# Designing a minibinder for polyhydroxyalkanoic acid synthase

The target is polyhydroxyalkanoic acid synthase from unclassified Xanthomonadales.

Target sequence: MATWTVSRSSNRPGGFWHDRRVRSQTGTTMSQISIIRKHDKSMKAAKSAVNKVAAAIAKKFSVEHQWEDNILHFSRSGVDGHIALSQGQVEVHVKLGFLLMFIREPVATEIERVLDKEFG

Starting binder: SELEDLEELLEEAARSASPETRRIIESALSFVRRIRRRGPSPEEEEAAINAGIVVLIITILEALENNQ

Predicted starting complex, target first:
């Protein structure tokens, strides 16, 4: 048996101005993925490894890519990001755009769930 | 198609990946396969390809870490 106290939930004046934006941003702002990992390769070896695979992906899927110092920038329609290499560390930053503008909600939810589960 | 090509690359990457990285790749494969079975619109297909490309890139960078 559910026993309910008449709560004063209506006591929260005005503070709910904020609930409008959270849903809207969740629906329009796709995942921003930021991953920082350590590596034990030399800068030369790390750059070579990243470039070899990134170039192969870029060729296969027509992703524009360009190195600027030790930062690999990449972009294609709906994907924009970079991979920053430093001594002992690699950072990956990616934005996935327009996903929810053109996608039925169930598909967008699946993509967000996988990305959030794996990359947070 | 690009989605088929992506699935093949993810499968190849999974065969050589560490257990932790393979789990991530298999998660991406699962969603790519589900999207394909659903019969996605062209826009949905491109979004799934983009997400899968990101997973593929990330699995490479985790391989850089794996020498610990």
């Amino acid at each position: 048996m559910a026993t309910w106290t008449v709560s004063r939930s209506s006591n929260r004046p005005g503070g709910f101005w904020h609930d409008r934006r959270v849903r809207s941003q969740t629906g329009t702002t796709m995942s921003q993925i930021s991953i920082i990992r350590k590596h034990d390769k030399s800068m030369k070896a790390a750059k070579s490894a990243v470039n070899k695979v990134a170039a192969a992906i870029a060729k296969k899927f027509s992703v524009e890519h360009q190195w600027e110092d030790n930062i690999l920038h990449f972009s294609r329609s709906g994907v924009d990001g970079h991979i920053a290499l430093s001594q002992g560390q690699v950072e990956v930053h990616v934005k996935l755009g327009f996903l929810l503008m053109f996608i039925r909600e169930p598909v967008a939810t699946e993509i967000e769930r996988v990305l959030d589960k794996e990359f947070g | 198609s690009e989605l088929e090509d992506l699935e093949e690359l993810l499968e190849e990457a999974a065969r050589s990946a560490s257990p932790e990285t393979r789990r991530i790749i298999e998660s991406a494969l699962s969603f790519v396969r589900r999207i394909r079975r659903r019969g996605p619109s062209p826009e949905e297909e491109e979004a799934a390809i983009n997400a899968g490309i990101v997973v593929l890139i990330i699995t490479i960078l985790e391989a850089l870490e794996n020498n610990q």

Every structure and effect here comes from computational prediction, not measurement.

## Trial 1

On binder helix 3, Glu44 pairs with target Arg104, Ile53 rests against target Ile57, Phe61 and Arg76, and Glu65 pairs with target Arg37. What are p.Glu44Asp, p.Ile53Tyr and p.Glu65Asp likely to do to binding?

Likely diminish it greatly. No reliable complex emerges; shorter acids may fall short, or tyrosine may crowd its neighbours. The start remains the running best.

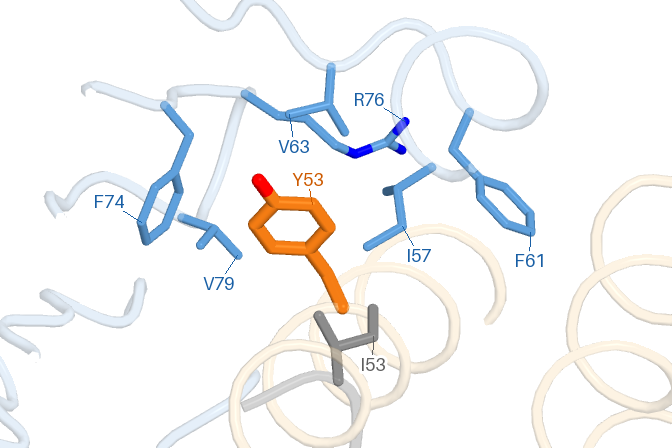
Edit p.Ile53Tyr near target Ile57, Phe61 and Arg76, with the old side chain gray, the new orange and target residues blue. Here and below, any dashes link polar atoms that lie close in one sampled model; a bond that most other predictions lack is treated as absent in the text.

## Trial 2

Binder Asp5 touches target Lys60 and Phe61, Asn50 hydrogen-bonds to target Arg76 and the Ser77 backbone, and Val55 has no steady partner. Would one anticipate a drop in predicted binding with p.Asp5Glu, p.Asn50Tyr and p.Val55Phe?

Yes, a large drop is predicted. The placement becomes uncertain, possibly because tyrosine cannot reproduce asparagine's hydrogen bonds.

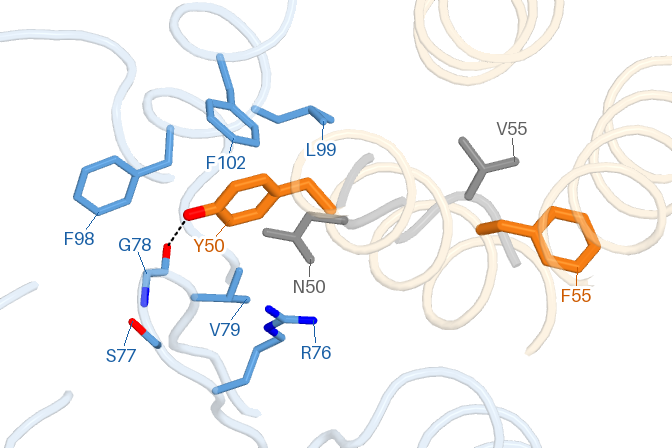
Edits p.Asn50Tyr and p.Val55Phe near target Arg76, Ser77 and Phe98.

## Trial 3

Binder Ala51, on helix 3, only grazes target Ile111. Is p.Ala51Leu predicted to make the binder stick better?

Yes, predicted binding improves, and the edit is kept. Leucine reaches target Val107, probably filling hydrophobic space that alanine leaves empty.

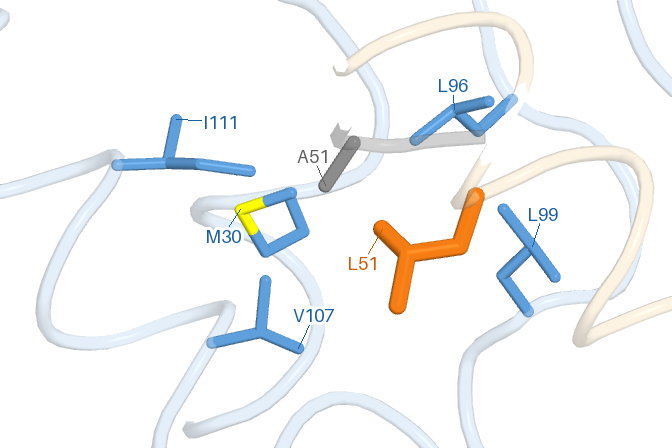
Edit p.Ala51Leu near target Val107 and Ile111.

## Trial 4

Binder Leu9 meets target Lys60 and Phe61, Val54 meets target Leu96, and Leu64 nestles among target Lys41, Ala46, Val50 and Val90. What should p.Leu9Trp, p.Val54Phe and p.Leu64Asp do to binding?

Likely diminish it sharply. No dependable arrangement appears; added bulk or a charge in greasy surroundings could be responsible.

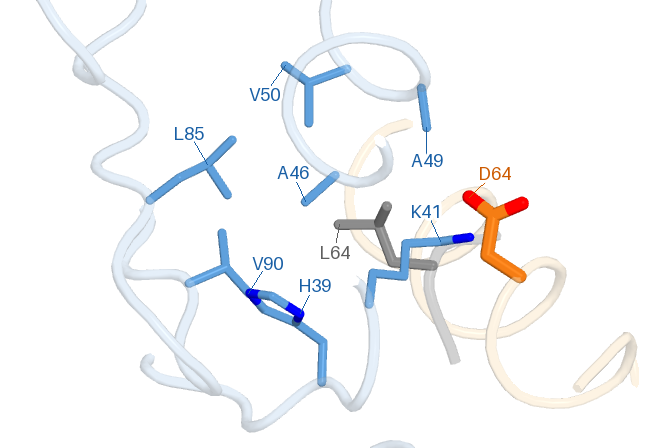
Edit p.Leu64Asp near target Lys41, Ala46, Val50 and Val90.

## Trial 5

Binder Glu43 brushes target Phe102, Ala47 brushes target Phe98 and Leu99, and Asn50 bonds to target Arg76 and Ser77. Would one anticipate a loss from p.Glu43Val, p.Ala47Ile and p.Asn50Met?

Yes, predicted binding is far weaker, with no settled pose. Methionine lacks asparagine's hydrogen-bonding amide, though the other edits may contribute.

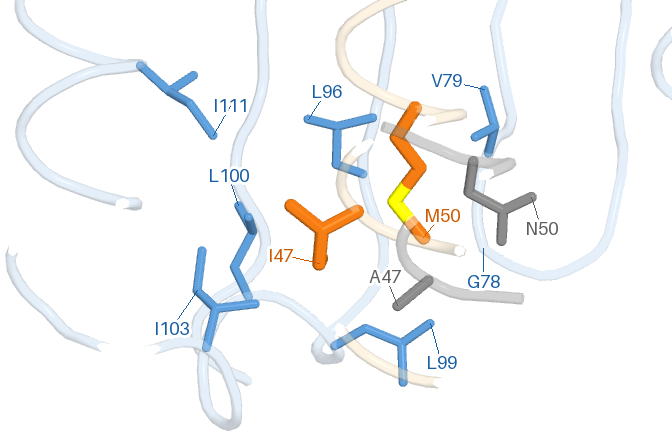
Edits p.Asn50Met and p.Ala47Ile near target Gly78, Val79 and Leu99.

## Trial 6

Binder Ile24, on helix 2, touches target Glu110 and Val114. Binder Leu61 lies on target strand residues Ile35, Arg37, Val90 and Val92, and Glu65 pairs with that arginine. Do p.Ile24Leu, p.Leu61Val and p.Glu65Ser tighten predicted binding?

Yes, predicted binding improves greatly, and all three carry forward. Leu24 meets target Glu110 and Ile111, Val61 loses only Ile35, and Ser65 touches Arg37 without a salt bridge. Binder Ile57 gains target Val92, and binder Glu62 pairs with target Lys117. Smaller side chains may let helix 3 settle better, but no edit is isolated.

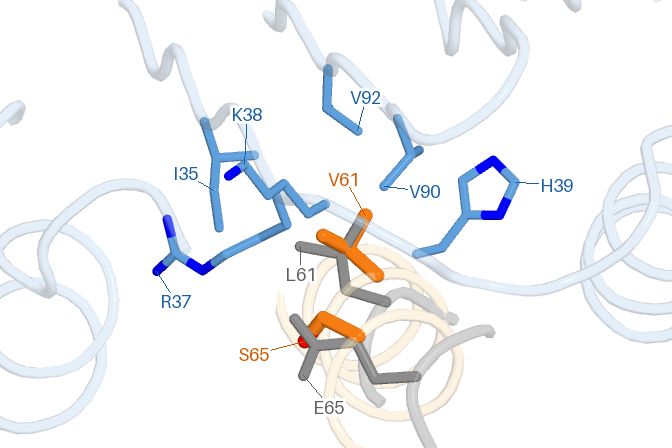
Edits p.Leu61Val and p.Glu65Ser near target Arg37, Val90 and Val92.

## Trial 7

Binder Ser27 touches target Val107, Asn50 still bonds to target Arg76 and Ser77, and Ile58 touches target Ile111. What are p.Ser27Val, p.Asn50Tyr and p.Ile58Tyr likely to do?

Likely weaken binding greatly. The model cannot place the binder reliably. Replacing Asn50 again accompanies a collapse, though never as the sole edit.

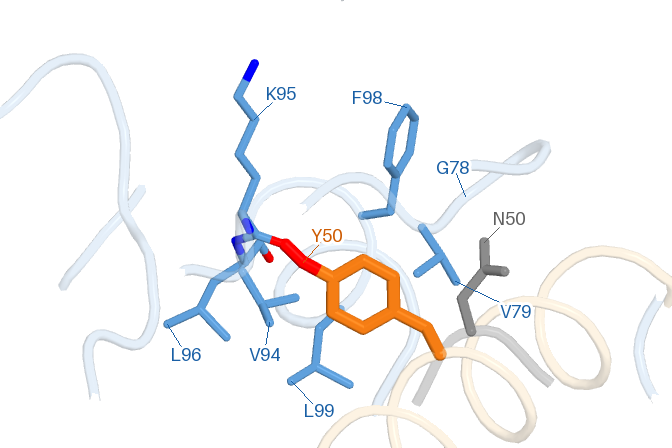
Edit p.Asn50Tyr near target Gly78, Val79 and Leu96.

## Trial 8

Binder Glu43 skims target Met101, Leu51 touches target Val107, and Leu64 meets target Lys41, Ala46 and Val90. Would one anticipate poorer predicted binding with p.Glu43Ser, p.Leu51Ala and p.Leu64Phe?

Yes, it is predicted to be much poorer, and no trustworthy complex forms. Alanine undoes an earlier gain, while phenylalanine may be too broad for position 64.

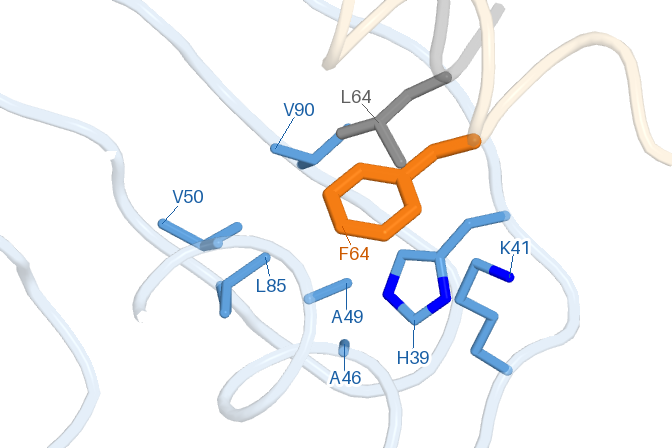
Edit p.Leu64Phe near target Lys41, Ala46 and Val90.

## Trial 9

Binder Ala63, late in helix 3, has no consistent target contact. Is p.Ala63Arg expected to help the binder stick?

No, predicted binding worsens. Arginine finds no partner either. Elsewhere, contacts shuffle and the bridge from binder Glu62 to target Lys117 disappears, but the cause is unclear.

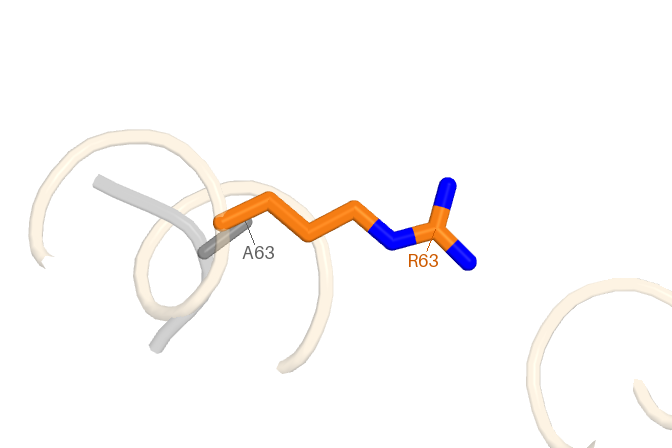
Edit p.Ala63Arg, with no target residue close enough to draw.

## Trial 10

Binder Ser30, on helix 2, makes no lasting target contact. What is p.Ser30Arg likely to do to binding?

Likely nothing, so the running best stands. Binder Ser27 gains a hydrogen bond to the target Val107 backbone, but the arginine stays unengaged, presumably in solvent.

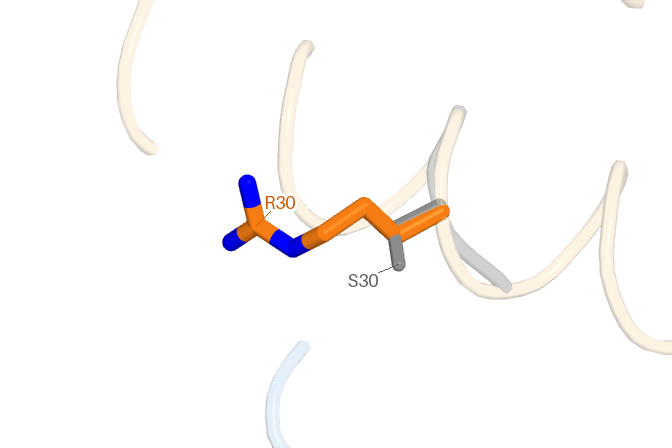
Edit p.Ser30Arg, with no target residue within drawing range.

## Trial 11

Binder Leu51 leans on target Val107. Is the p.Leu51Tyr variant expected to bind less well than the running best?

Yes, predicted binding is weaker. Tyrosine reaches target Leu96, Phe98, Phe102, Ala108 and Ile111, yet binder Ile58 loses target Ile111 and binder Glu62 loses its bridge. The ring may wedge the surfaces apart, with leucine a better fit than either alanine or tyrosine.

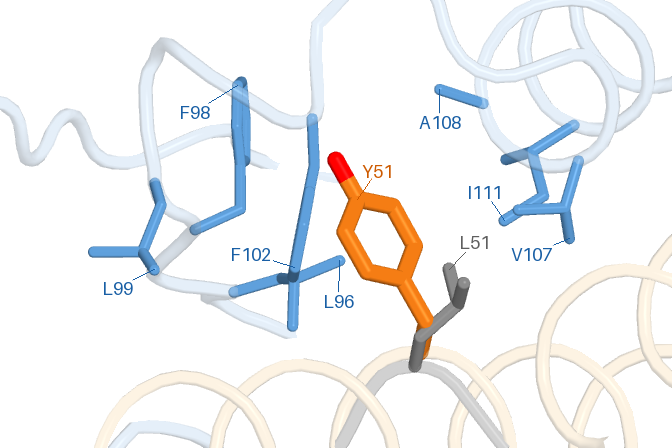
Edit p.Leu51Tyr near target Leu96, Phe98, Phe102 and Ile111.

## Trial 12

Binder Asp5 pairs with target Lys60, Arg23 pairs with target Glu110, and Phe31 covers target Phe102, Glu105 and Val107. Do p.Asp5Trp, p.Arg23Lys and p.Phe31Lys improve predicted binding?

No, predicted binding is far worse, without a credible pose. Losing the Lys60 bridge or putting charge on a largely hydrophobic patch could explain it.

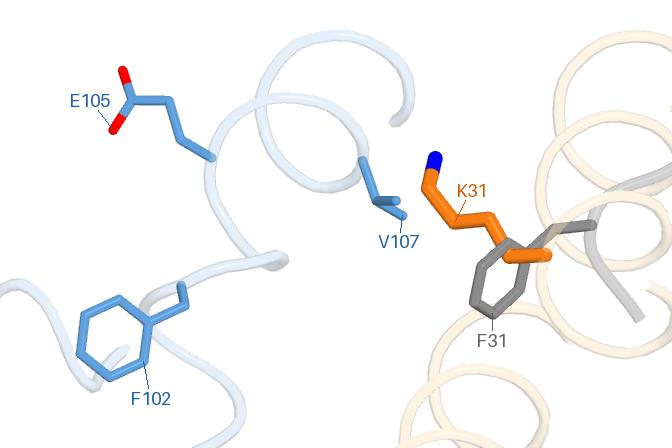
Edit p.Phe31Lys near target Phe102, Glu105 and Val107.

## Trial 13

Binder Leu6, on helix 1, sits against target Phe61. What should p.Leu6Phe do to binding?

Likely diminish it greatly. The new ring still touches target Phe61, so the contacts do not explain the drop.

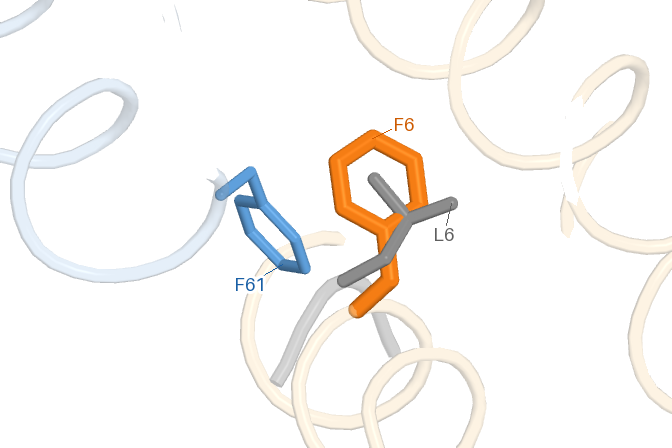
Edit p.Leu6Phe beside target Phe61.

## Trial 14

Binder Glu20 pairs with target Lys117, Ala48 grazes target Phe102, and Ile60 touches target Val50 and Val53. Would one anticipate a fall in predicted binding from p.Glu20Arg, p.Ala48Val and p.Ile60Leu?

No, comparable binding is expected, and none is kept. Arg20 pairs with target Glu118, Val48 has no steady partner, and Leu60 keeps both valines. Binder Arg23 loses target Glu110, so gains and losses may cancel.

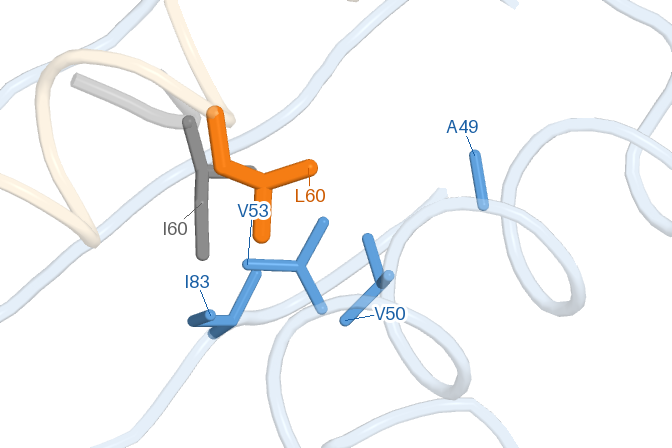
Edit p.Ile60Leu near target Val50 and Val53.

## Trial 15

Binder Glu2, at the start of helix 1, touches target Phe61. Is p.Glu2Val predicted to make the binder stick better?

No, predicted binding declines. Valine keeps that contact, but binder Asp5 loses target Phe61 and binder Glu46 trades target Ser77 for Arg76. Valine, a poor helix former, may unsettle this end.

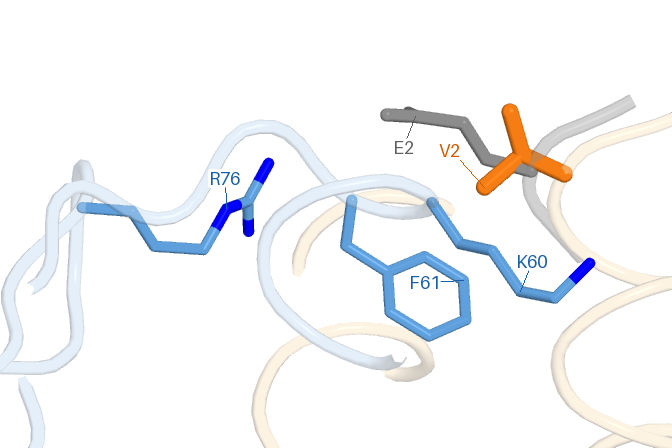
Edit p.Glu2Val near target Lys60, Phe61 and Arg76.

## Trial 16

Binder Phe31 lies on target Phe102, Glu105 and Val107, Ala48 skims target Phe102, and Ile60 meets target Val50 and Val53. What are p.Phe31Leu, p.Ala48Val and p.Ile60Leu likely to do?

Likely enhance binding; all three join the running best. Leu31 sits among target Ile103, Glu105, Val107, Ala108 and Ile111, Val48 reaches Ile103, and Leu60 keeps its partners. Trial 14 shares the last two edits, which hints that leucine at 31 fits more snugly, although p.Glu20Arg clouds that comparison.

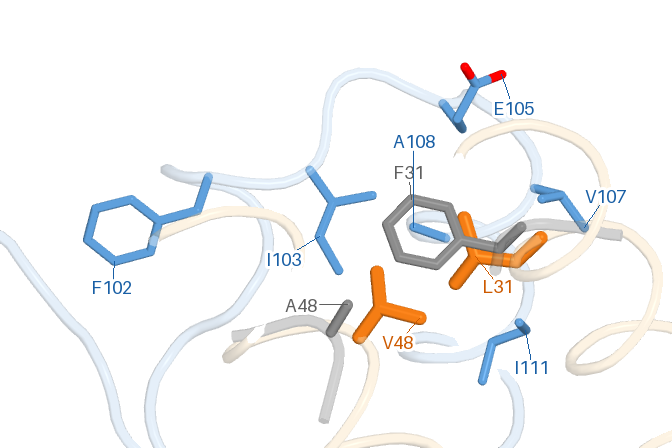
Edits p.Phe31Leu and p.Ala48Val near target Ile103, Val107 and Ile111.

## Trial 17

Binder Leu64 is cradled by target His39, Lys41, Ala46 and Val90. Would one anticipate a decline in predicted binding with p.Leu64Tyr?

Yes, a steep decline is predicted. The new residue makes a backbone hydrogen bond to target Lys41 and touches Ala49, but leaves its other partners; binder Leu56 and Leu60 also lose contacts. This pocket seems to suit leucine over rings or a charge, consistent with trials 4 and 8.

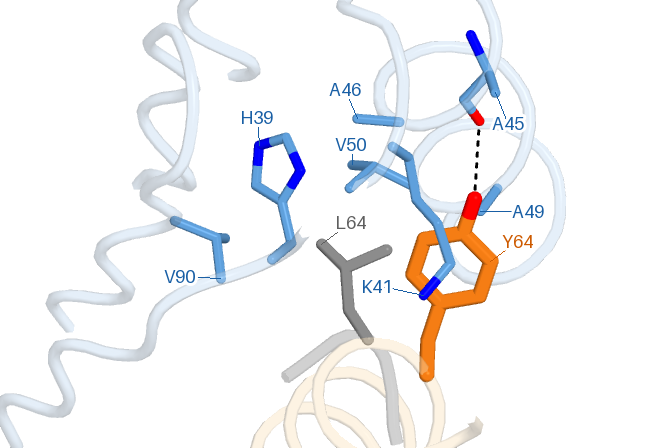
Edit p.Leu64Tyr near target Lys41, Ala46, Ala49 and Val90.

## Trial 18

Binder Glu46 hydrogen-bonds to target Ser77, while Glu45 and Ala63 lack steady partners. Do p.Glu45Arg, p.Glu46Asp and p.Ala63Arg strengthen predicted binding?

No, predicted binding stays roughly level, and the edits are dropped. Asp46 pairs with target Arg76, and neither new arginine engages. The earlier cost of p.Ala63Arg apparently depends on context.

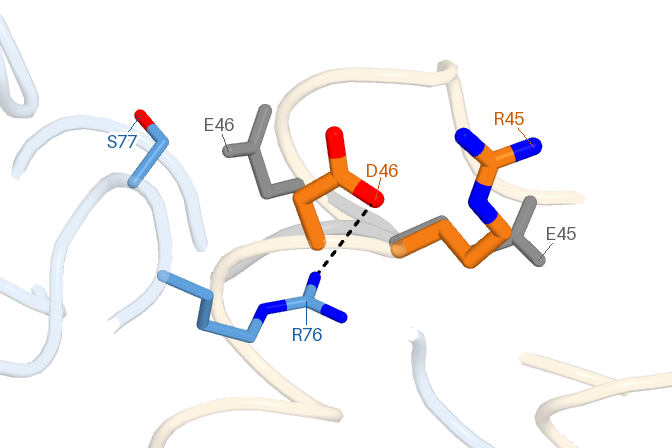
Edits p.Glu46Asp and p.Glu45Arg near target Arg76 and Ser77.

## Trial 19

Binder Glu46 bonds to target Ser77. What is p.Glu46Asp alone likely to do to binding?

Likely nothing, leaving the running best unchanged. Aspartate bridges to target Arg76 instead, while binder Ile53 loses that arginine, plausibly an even exchange.

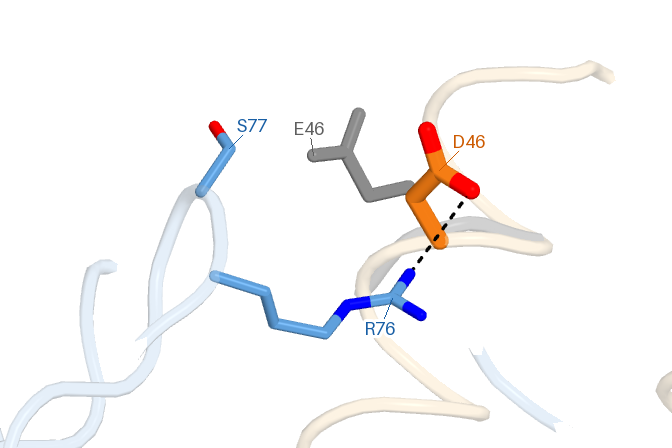
Edit p.Glu46Asp beside target Arg76 and Ser77.

## What the predictions favor

The best design comes from trial 16 and carries p.Ile24Leu, p.Phe31Leu, p.Ala48Val, p.Ala51Leu, p.Ile60Leu, p.Leu61Val and p.Glu65Ser. It has a confidently modelled interface and far better predicted binding than the start.

Final binder: SELEDLEELLEEAARSASPETRRLIESALSLVRRIRRRGPSPEEEEAVINLGIVVLIITLVEALSNNQ

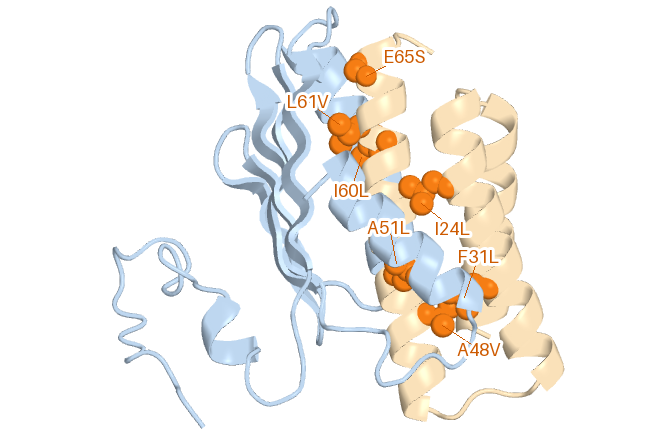
The final complex, with the target pale blue, the binder pale orange and changed side chains as orange spheres.

The predictions favor moderately sized aliphatic side chains along binder helix 3: Leu51 against target Leu99 and Ile111, Val61 on the target's strands, and Leu64 beside target Ala46 and Val90. Binder Ile53, Val54, Ile57, Ile58 and Leu60 complete this hydrophobic stripe. Helix 2 adds Leu24 and Leu31 around target Leu115 and Val107, while helix 1 covers target Phe61 with Leu6 and Leu9.

Among polar binder residues, the predictions favor keeping Glu2 and probably Asn50, which bonds to target Arg76 and Ser77. Position 46 accepts either acid, and a small serine serves at 65. They disfavor aromatic rings at binder positions 6, 51 and 64, and show no gain from arginines that find no partner.